# Fitting an antibody Fv to the helical face of an Hpt domain

A helical surface that mixes charged, aromatic and aliphatic side chains poses a problem of matching: a binder must cover the nonpolar groups while compensating any polar group it withdraws from water. The target here was such a surface on an Hpt domain-containing protein from an uncultured Blautia species, and the binder was an antibody Fv.

Target sequence: MTLEELYQEIGGNYHDIQERLRKEERIQKFVLLFLKDNSYQDFIQAMENGNTEEAFRVIHTLKGACMNLSFDALYQVSSEITEAIWYGKRT

Starting Fv: VH: EVQLVESGGGLVQPGGSLRLSCAASEITFSKFVMRWVRQAPGKGLEWVSDIDSLGNALYADSVKGRFSISRDNSKNTMYLQMSDLRAEDTAVYYCARNAGSSLREKAVWGQGTTVTVSS VL: DIQMTQSPASLSASVGDRVTISCQASQDVSFEVNWYQHKPGRAPKLLIFDSKLLQTGVPSRFSGSGSGTHFTLTISSLQPEDIATYYCLQSWSTNRTFGGGTKVEIK

The two are predicted to dock like this:
């Protein structure tokens, strides 16, 4: 699977990431680092433990990673989750 | 196209009350965070309050305890109930719909309503 | 409270110039910074959200960068219609705060 095919599969913006990082080697390196990340499992575990502060930190970090990698669809989902915890936790 | 229209501004004496309204033209109002921002004469922008889709609210420290934000999603309308008004609350008040979680759902602003607090 | 300090307070530049406006946060606000354009008698307009994402319909000559405590808004080629006051806003804390604004004028 090519990087462009991966971005299409996940609803990302491959053109945007090419403009910003220029070299496919750099894009591939950061994508591989993202795929090794445990953020989803860490988020689920924090929610199961009732630790909303940790859950927020984890999902907000994921939102930032998705923004930086131009993972537009995942950015939208992580942004919705971040917002829901943000207002609920802070009121 | 989404349009926001503020109303309810006017002249009020210190210690008085006003309720501002912000009416939206679209049925998708209910899923967005809504916001009040104000600008006093000769001053910069100041954030006042946010309200999320579930009615959870945040307030600037300068208005906390005096202002109350609410929404009626069935009427696509947001409200700002202002109490114990002070001279420093004199401003143009803008309502805004924040950008949605979709990158294509843009922020929308009203044209503002003026509140003047003067004895 | 998190203070947002903008610099410069005002600037004057020629059409076609590259303009950079800075915003410094008193505490780490991650990437939760927006940039707004405000013209007298008009509603404010969102330009940049989450420090670097361009709002739909905003010209590509506008860009944002930064994370943590230092943020910039850049206009790559200033146009006459860009005369306005520009504001940063942090949305990290429950007390959201604007910077003091930067007034941009044409020489």
């Amino acid at each position: 699977m090519t990087l462009e095919e991966l971005y299409q599969e996940i609803g990302g913006n491959y053109h945007d990431i090419q403009e910003r990082l220029r070299k496919e080697e750099r894009i591939q390196k950061f994508v591989l680092l993202f795929l090794k990340d445990n953020s989803y499992q860490d988020f689920i575990q924090a929610m199961e433990n009732g630790n909303t502060e940790e859950a927020f930190r984890v999902i907000h970090t994921l939102k930032g990673a998705c923004m930086n990698l131009s993972f537009d669809a995942l950015y939208q989902v992580s942004s919705e989750i971040t917002e829901a915890i943000w207002y609920g936790k802070r009121t | 196209e989404v349009q926001l229209v503020e109303s309810g501004g006017g002249l009020v004496q210190p210690g008085g009350s006003l309720r501002l309204s912000c009416a939206a033209s679209e049925i998708t109002f209910s899923k967005f965070v809504m916001r009040w921002v104000r600008q006093a004469p000769g001053k910069g922008l100041e954030w006042v309050s946010d309200i999320d889709s579930l009615g959870n609210a945040l307030y600037a420290d300068s208005v906390k305890g005096r202002f109350s934000i609410s929404r009626d999603n069935s009427k696509n309308t947001m409200y700002l109930q202002m109490s114990d008004l002070r001279a420093e609350d004199t401003a143009v008040y803008y309502c805004a719909r924040n950008a949605g979680s979709s990158l294509r759902e843009k922020a929308v602003w009203g044209q503002g309503t003026t509140v003047t607090v003067s004895s | 409270d998190i203070q947002m300090t903008q610099s410069p307070a005002s600037l004057s530049a020629s059409v076609g110039d590259r303009v950079t406006i800075s915003c410094q946060a008193s505490q780490d606000v991650s990437f939760e910074v927006n940039w707004y354009q405000h013209k007298p008698g008009r509603a404010p307009k969102l330009l940049i959200f989450d420090s670097k994402l361009l709002q739909t319909g905003v010209p590509s000559r506008f860009s944002g960068s930064g994370s943590g405590t230092h943020f910039t808004l850049t206009i790559s080629s200033l146009q006459p219609e860009d005369i306005a006051t520009y504001y940063c806003l942090q949305s990290w804390s429950t007390n959201r705060t604007f910077g003091g604004g930067t007034k941009v004028e044409i020489k």

All structures and outcomes were computed predictions, with no affinity measured. Numbering runs sequentially along each chain, without an antibody scheme. Binder residues are marked heavy or light, and unmarked residues belong to the target. Each mutant was made from, and compared with, the best design so far, called the incumbent.

In the starting model, heavy Val33, Asp50, Asp52, Asn56 and Leu58 gathered around Tyr87. The light chain covered His60, Lys63, Met67, Tyr75 and Trp86.

## Light K52R

Assessed against the starting design, light K52R was predicted to bind better. In CDR-L2, the lysine had rested on Met67 and hydrogen-bonded to Asn68. The arginine instead bonded to the backbone of Met67 and lay against Arg20. Both residues placed a positive charge near Arg20, but flat guanidinium groups can stack despite their like charge, which may have contributed. This mutant became the incumbent.

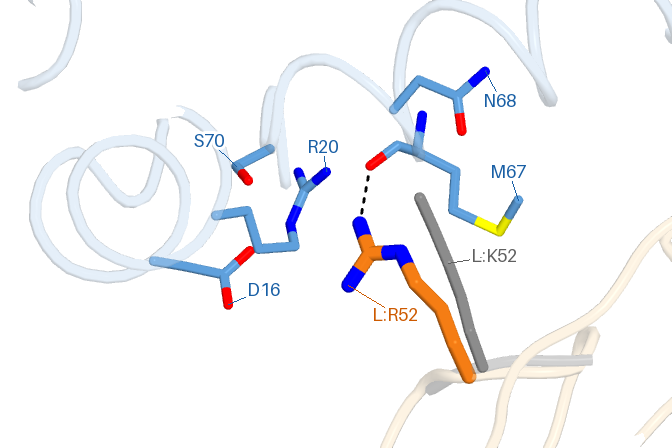
Light K52R, with the old side chain gray, the new one orange, and target residues including Arg20, Met67 and Asn68 blue. In every panel, a dashed line is a polar contact in that particular model; a bond that most other predictions lack is treated as absent in the text.

## Light S30N and L53S

Light S30N with L53S counted as a large loss in predicted binding. Light Asn30 made fuller contact with His60 than the serine had. In CDR-L2, however, light Leu53 had covered Met67 and Tyr75, whereas its replacement offered only a hydrogen bond to Tyr75. The lost nonpolar cover was the likelier cause, although neither mutation was tested alone.

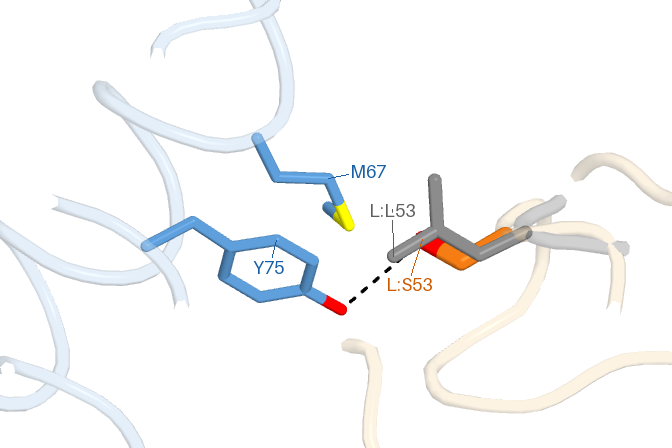
Light L53S beside target Met67 and Tyr75.

## Heavy S102K and light R52E

Swapping in heavy S102K and light R52E left a much weaker predicted binder. In CDR-H3, heavy Ser102 had only grazed Gln76; the lysine leaned on it and formed a salt bridge with Glu80. Light Glu52 gave up the arginine's contact with Arg20 and its backbone bond to Met67, scarcely reaching Met67 or Asn68. An acid near Arg20 looked complementary, yet no salt bridge formed there. The paired mutations left the blame undivided.

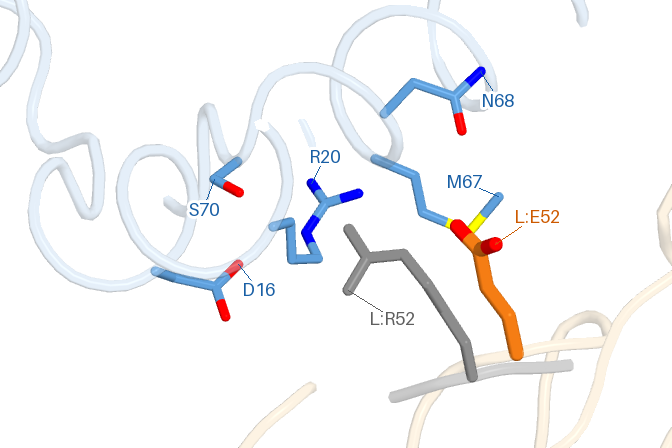
Light R52E with target residues including Arg20, Met67 and Asn68.

## Heavy A99T

Placed in the incumbent, heavy A99T seemed inconsequential for predicted binding. Neither alanine nor threonine at this CDR-H3 position made steady contact with the target, so the added hydroxyl and methyl groups apparently had nothing to engage. The incumbent stood.

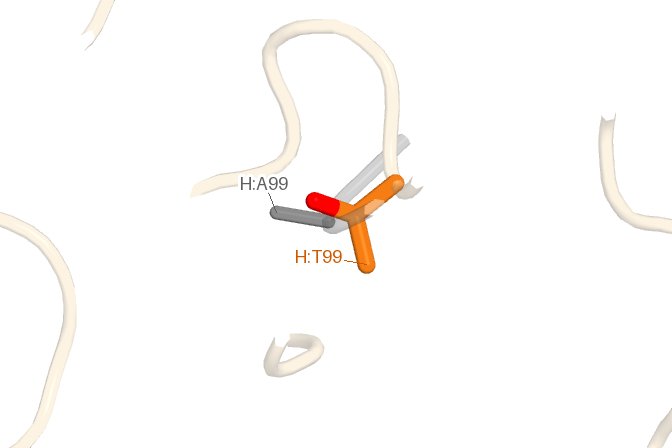
Heavy A99T, with no target residue close enough to be drawn.

## Heavy V33F and light D50Y

The Fv carrying heavy V33F and light D50Y fell far below the incumbent in predicted binding. Heavy Val33, in CDR-H1, had touched Tyr87, while light Asp50, in CDR-L2, had formed a salt bridge with Lys63 and a hydrogen bond with Tyr75. The mutant could not be placed reliably, so its contacts were unknown. Crowding by either ring, or loss of the charge pair, could have been responsible.

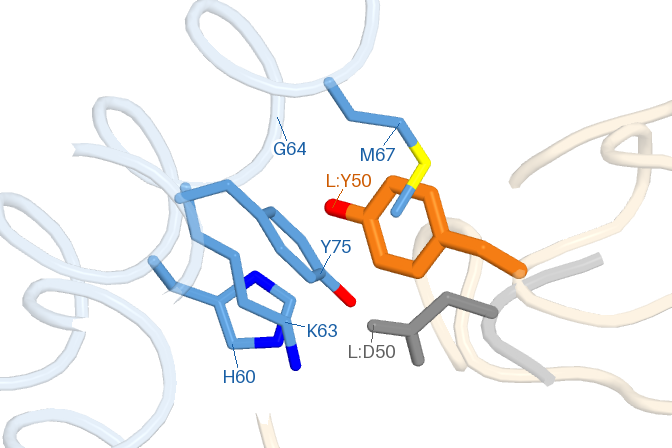
Light D50Y with target residues including Lys63, Met67 and Tyr75.

## Heavy N56M

Heavy N56M likely made a looser binder, according to the prediction. Asparagine and methionine at this CDR-H2 position both lay against Tyr87 and Thr91, so the contacts did not explain the decline. A short polar amide may simply have suited the site better than a long, flexible thioether.

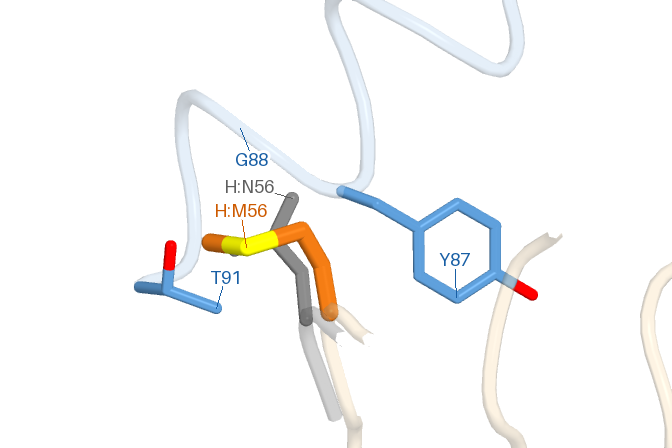
Heavy N56M beside target Tyr87, Gly88 and Thr91.

## Heavy L54Q and A99T, light F31Y

Assessed together, heavy L54Q, heavy A99T and light F31Y outperformed the incumbent in predicted binding. In CDR-L1, light Phe31 had lain across His60, Lys63, Gly64 and Met67. Tyrosine preserved that footprint and added hydrogen bonds to the His60 side chain and to the backbone of His60 and Gly64. Glycine leaves a helix backbone unusually accessible, which probably suited the new hydroxyl. Nearby, light Arg96 replaced light Glu32 against Trp86.

Neither heavy position touched the target steadily before or after, and heavy A99T alone had been neutral. The tyrosine was thus the most plausible source of the gain, though it was not isolated. All three mutations were carried forward.

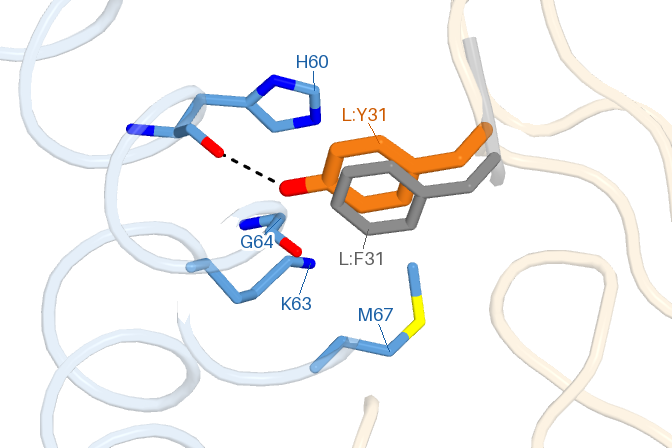
Light F31Y with target His60, Lys63, Gly64 and Met67.

## Light F49W

Light F49W amounted to a loss in predicted binding. The framework phenylalanine had rested against Tyr75, which the larger tryptophan only brushed. Heavy Leu103 also lost its backbone hydrogen bond to Gln76, and contact with Trp86 passed from light Arg96 back to light Glu32. The indole apparently fitted less well and shifted the surrounding interface.

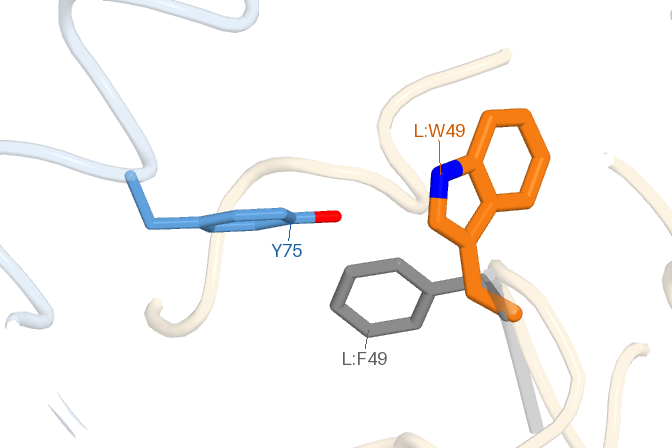
Light F49W beside target Tyr75.

## Heavy N56L, light Y31D and D50W

Introducing heavy N56L with light Y31D and D50W left a far weaker predicted binder. No trustworthy bound arrangement emerged. The mutations removed the ring and hydroxyl that engaged His60 and Gly64, the acid paired with Lys63, and the amide beside Tyr87. Any of these losses might have mattered, as might the bulk of the tryptophan.

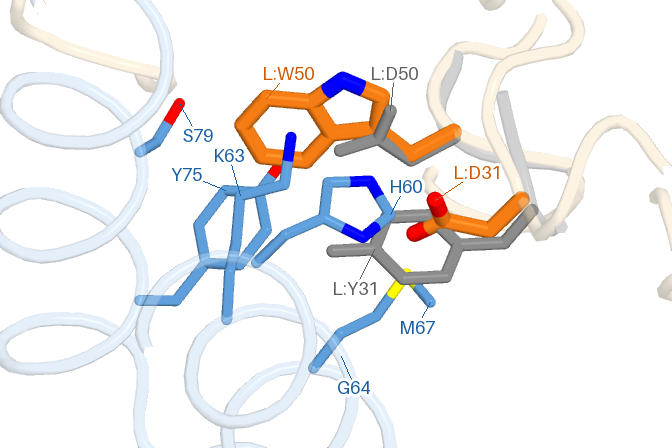
Light Y31D and D50W laid onto the earlier design's pose, with target residues including His60, Lys63, Gly64 and Tyr75.

## Light E32R and S91G

Light E32R with S91G appeared strongly unfavorable to predicted binding. In CDR-L1, light Glu32 had hydrogen-bonded to His60 and paired with Lys63. Arginine touched His60 and Trp86 and found a salt bridge with Glu83, but lost the hydrogen bond and brought positive charge close to Lys63. Contacts of heavy Val33 with Glu83 and light Trp92 with His60 also disappeared. Light position 91 only skimmed Trp86 in either form, so charge reversal was the more evident suspect, although glycine could have loosened CDR-L3.

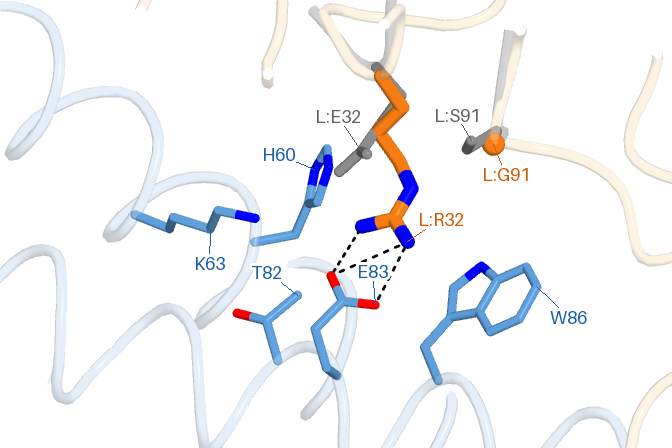
Light E32R and S91G with target residues including His60, Lys63, Glu83 and Trp86.

## Heavy D52A and light T94V

The Fv bearing heavy D52A and light T94V surpassed the incumbent in predicted binding. In CDR-H2, alanine kept the aspartate's contact with Tyr87, perhaps sparing the cost of desolvating a carboxylate beside the ring. In CDR-L3, the threonine had touched Trp86, whereas valine lay against Arg90, whose methylene groups can offer nonpolar surface. Heavy Ser101 also gained a backbone hydrogen bond to Ser79, and heavy Arg104 reached Gln76. Both mutations entered the incumbent, their separate contributions unresolved.

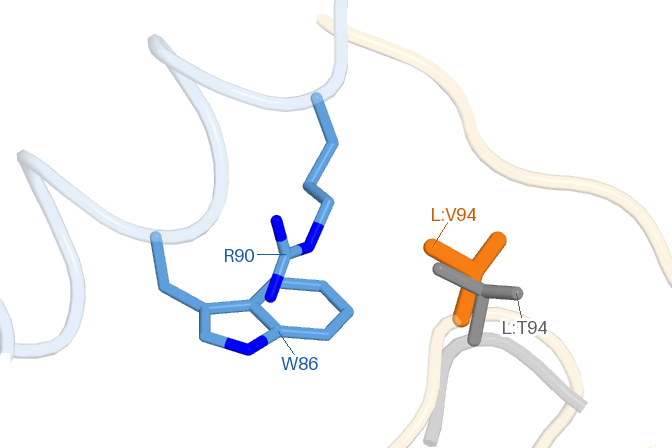
Light T94V beside target Trp86 and Arg90.

## Light V94I

Light V94I likely made the binder neither tighter nor looser in the model. Isoleucine retained the contact with Arg90 and also reached Trp86, but the extra contact brought no evident benefit. Valine was kept.

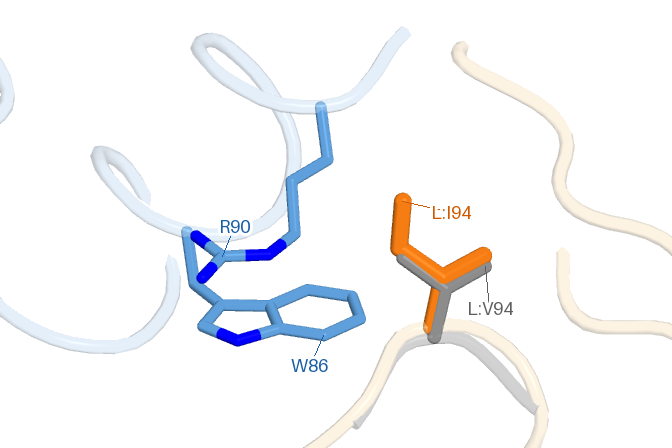
Light V94I beside target Trp86 and Arg90.

## Heavy N56V, light R52Y and R96V

On assessment, heavy N56V with light R52Y and R96V greatly underperformed the incumbent in predicted binding. Each original residue had supplied a hydrogen bond: heavy Asn56 to Thr91, light Arg52 to the Met67 backbone, and light Arg96, in CDR-L3, to Tyr87. Valine side chains cannot make such bonds, and tyrosine differs from arginine in shape and charge. The mutant's placement was too uncertain to show which change mattered.

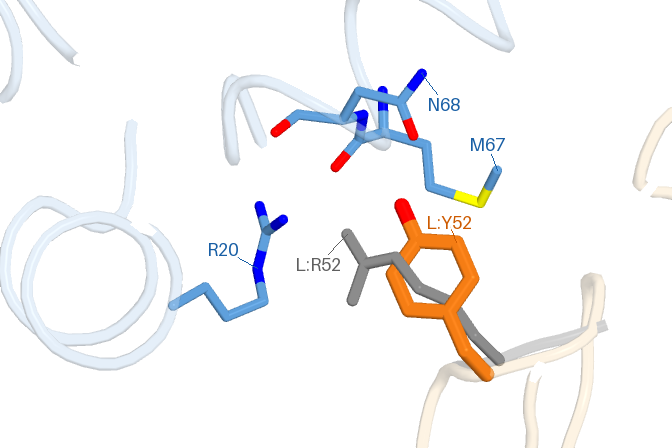
Light R52Y laid onto the earlier design's pose, with target Arg20, Met67 and Asn68.

## Light D50N and S91Q

Light D50N with S91Q ranked as a severe loss for predicted binding. Light Asn50 kept the hydrogen bond to Tyr75 and touched Met67, but the salt bridge with Lys63 was gone. Light Gln91, like the serine, hardly met Trp86. Heavy Ser101 lost its contacts with Lys63 and the Tyr75 surface, and heavy Asn56 its bond to Thr91, while heavy Leu58 reached Arg90 and light Arg52 bonded to Asn68. Because asparagine nearly matches aspartate in size, the result suggested a need for charge, though crowding by the glutamine remained possible.

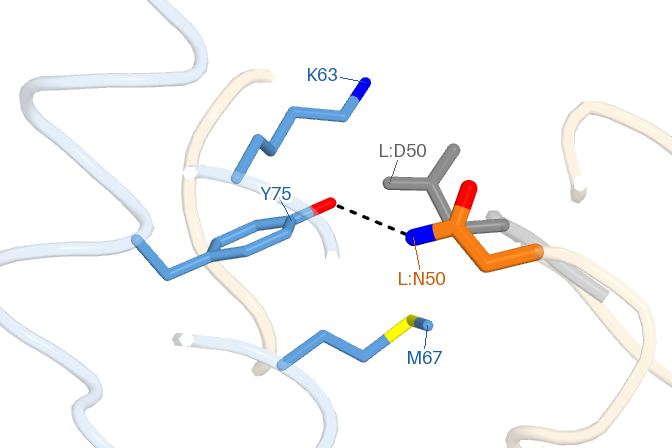
Light D50N with target Lys63, Met67 and Tyr75.

## Light S30I and Y31F

Substituting light S30I and Y31F left a much weaker predicted binder. Light Ile30 stayed at the margin of His60, as the serine had. Light Phe31 covered the same residues as the tyrosine but lacked its hydrogen bonds to His60 and Gly64. Heavy Asn56 lost its bond to Thr91, and heavy Ser101 its bond to Lys63 and packing against Tyr75. The reversal supported a role for the hydroxyl, although the isoleucine could have contributed.

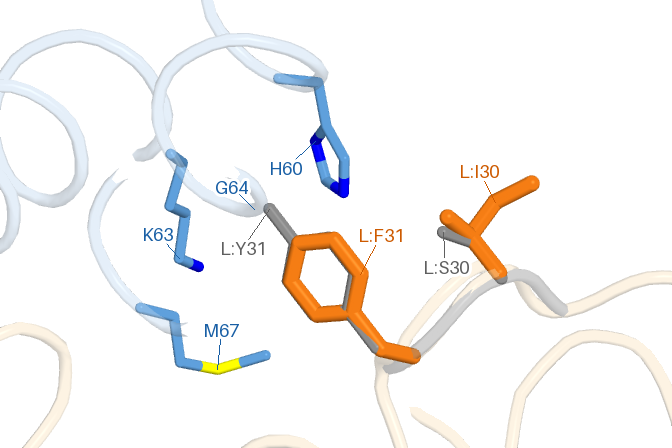
Light Y31F and S30I with target His60, Lys63, Gly64 and Met67.

## The resulting Fv

The best design overall was the incumbent established by heavy D52A and light T94V, which also carried heavy L54Q and A99T and light F31Y and K52R. It was predicted to bind far better than the starting Fv, and its interface was modelled with confidence.

Final Fv: VH: EVQLVESGGGLVQPGGSLRLSCAASEITFSKFVMRWVRQAPGKGLEWVSDIASQGNALYADSVKGRFSISRDNSKNTMYLQMSDLRAEDTAVYYCARNTGSSLREKAVWGQGTTVTVSS VL: DIQMTQSPASLSASVGDRVTISCQASQDVSYEVNWYQHKPGRAPKLLIFDSRLLQTGVPSRFSGSGSGTHFTLTISSLQPEDIATYYCLQSWSVNRTFGGGTKVEIK

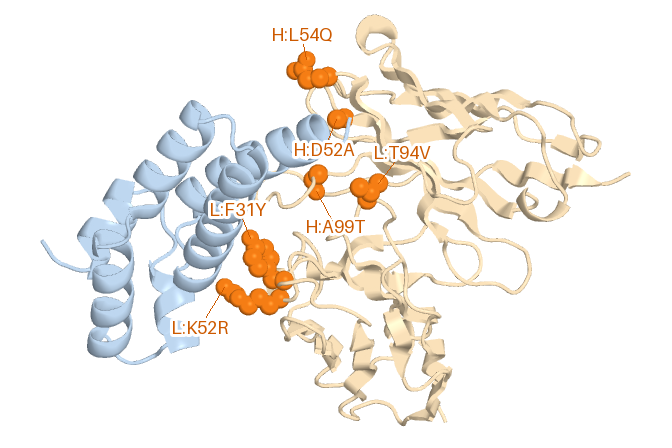
The final complex, with the target pale blue, the binder pale orange, and side chains that differ from the start as orange spheres.

## What the site asked of a binder

Around His60, Lys63 and Gly64, the predictions favored tyrosine at light 31, combining a ring with hydrogen bonds, and acids at light 32 and 50 to pair with Lys63. Near Met67 and Tyr75, they favored arginine at light 52 and nonpolar cover from light Leu53 and Phe49.

Tyr87 was enclosed by heavy Val33, Ala52, Asn56 and Leu58, with hydrogen bonds from heavy Asp50 and light Arg96. Valine and isoleucine served about equally at light 94, beside Arg90. Light Trp92 and heavy Ser101 and Leu103 also lined the interface but were never varied.

The predictions disfavored tryptophan at light 49 and methionine at heavy 56. On the less direct evidence of combined mutations, they also argued against removing either acid beside Lys63, dropping the hydroxyl at light 31, shrinking light 53 to serine, or putting an acid at light 52 merely because Arg20 lay nearby.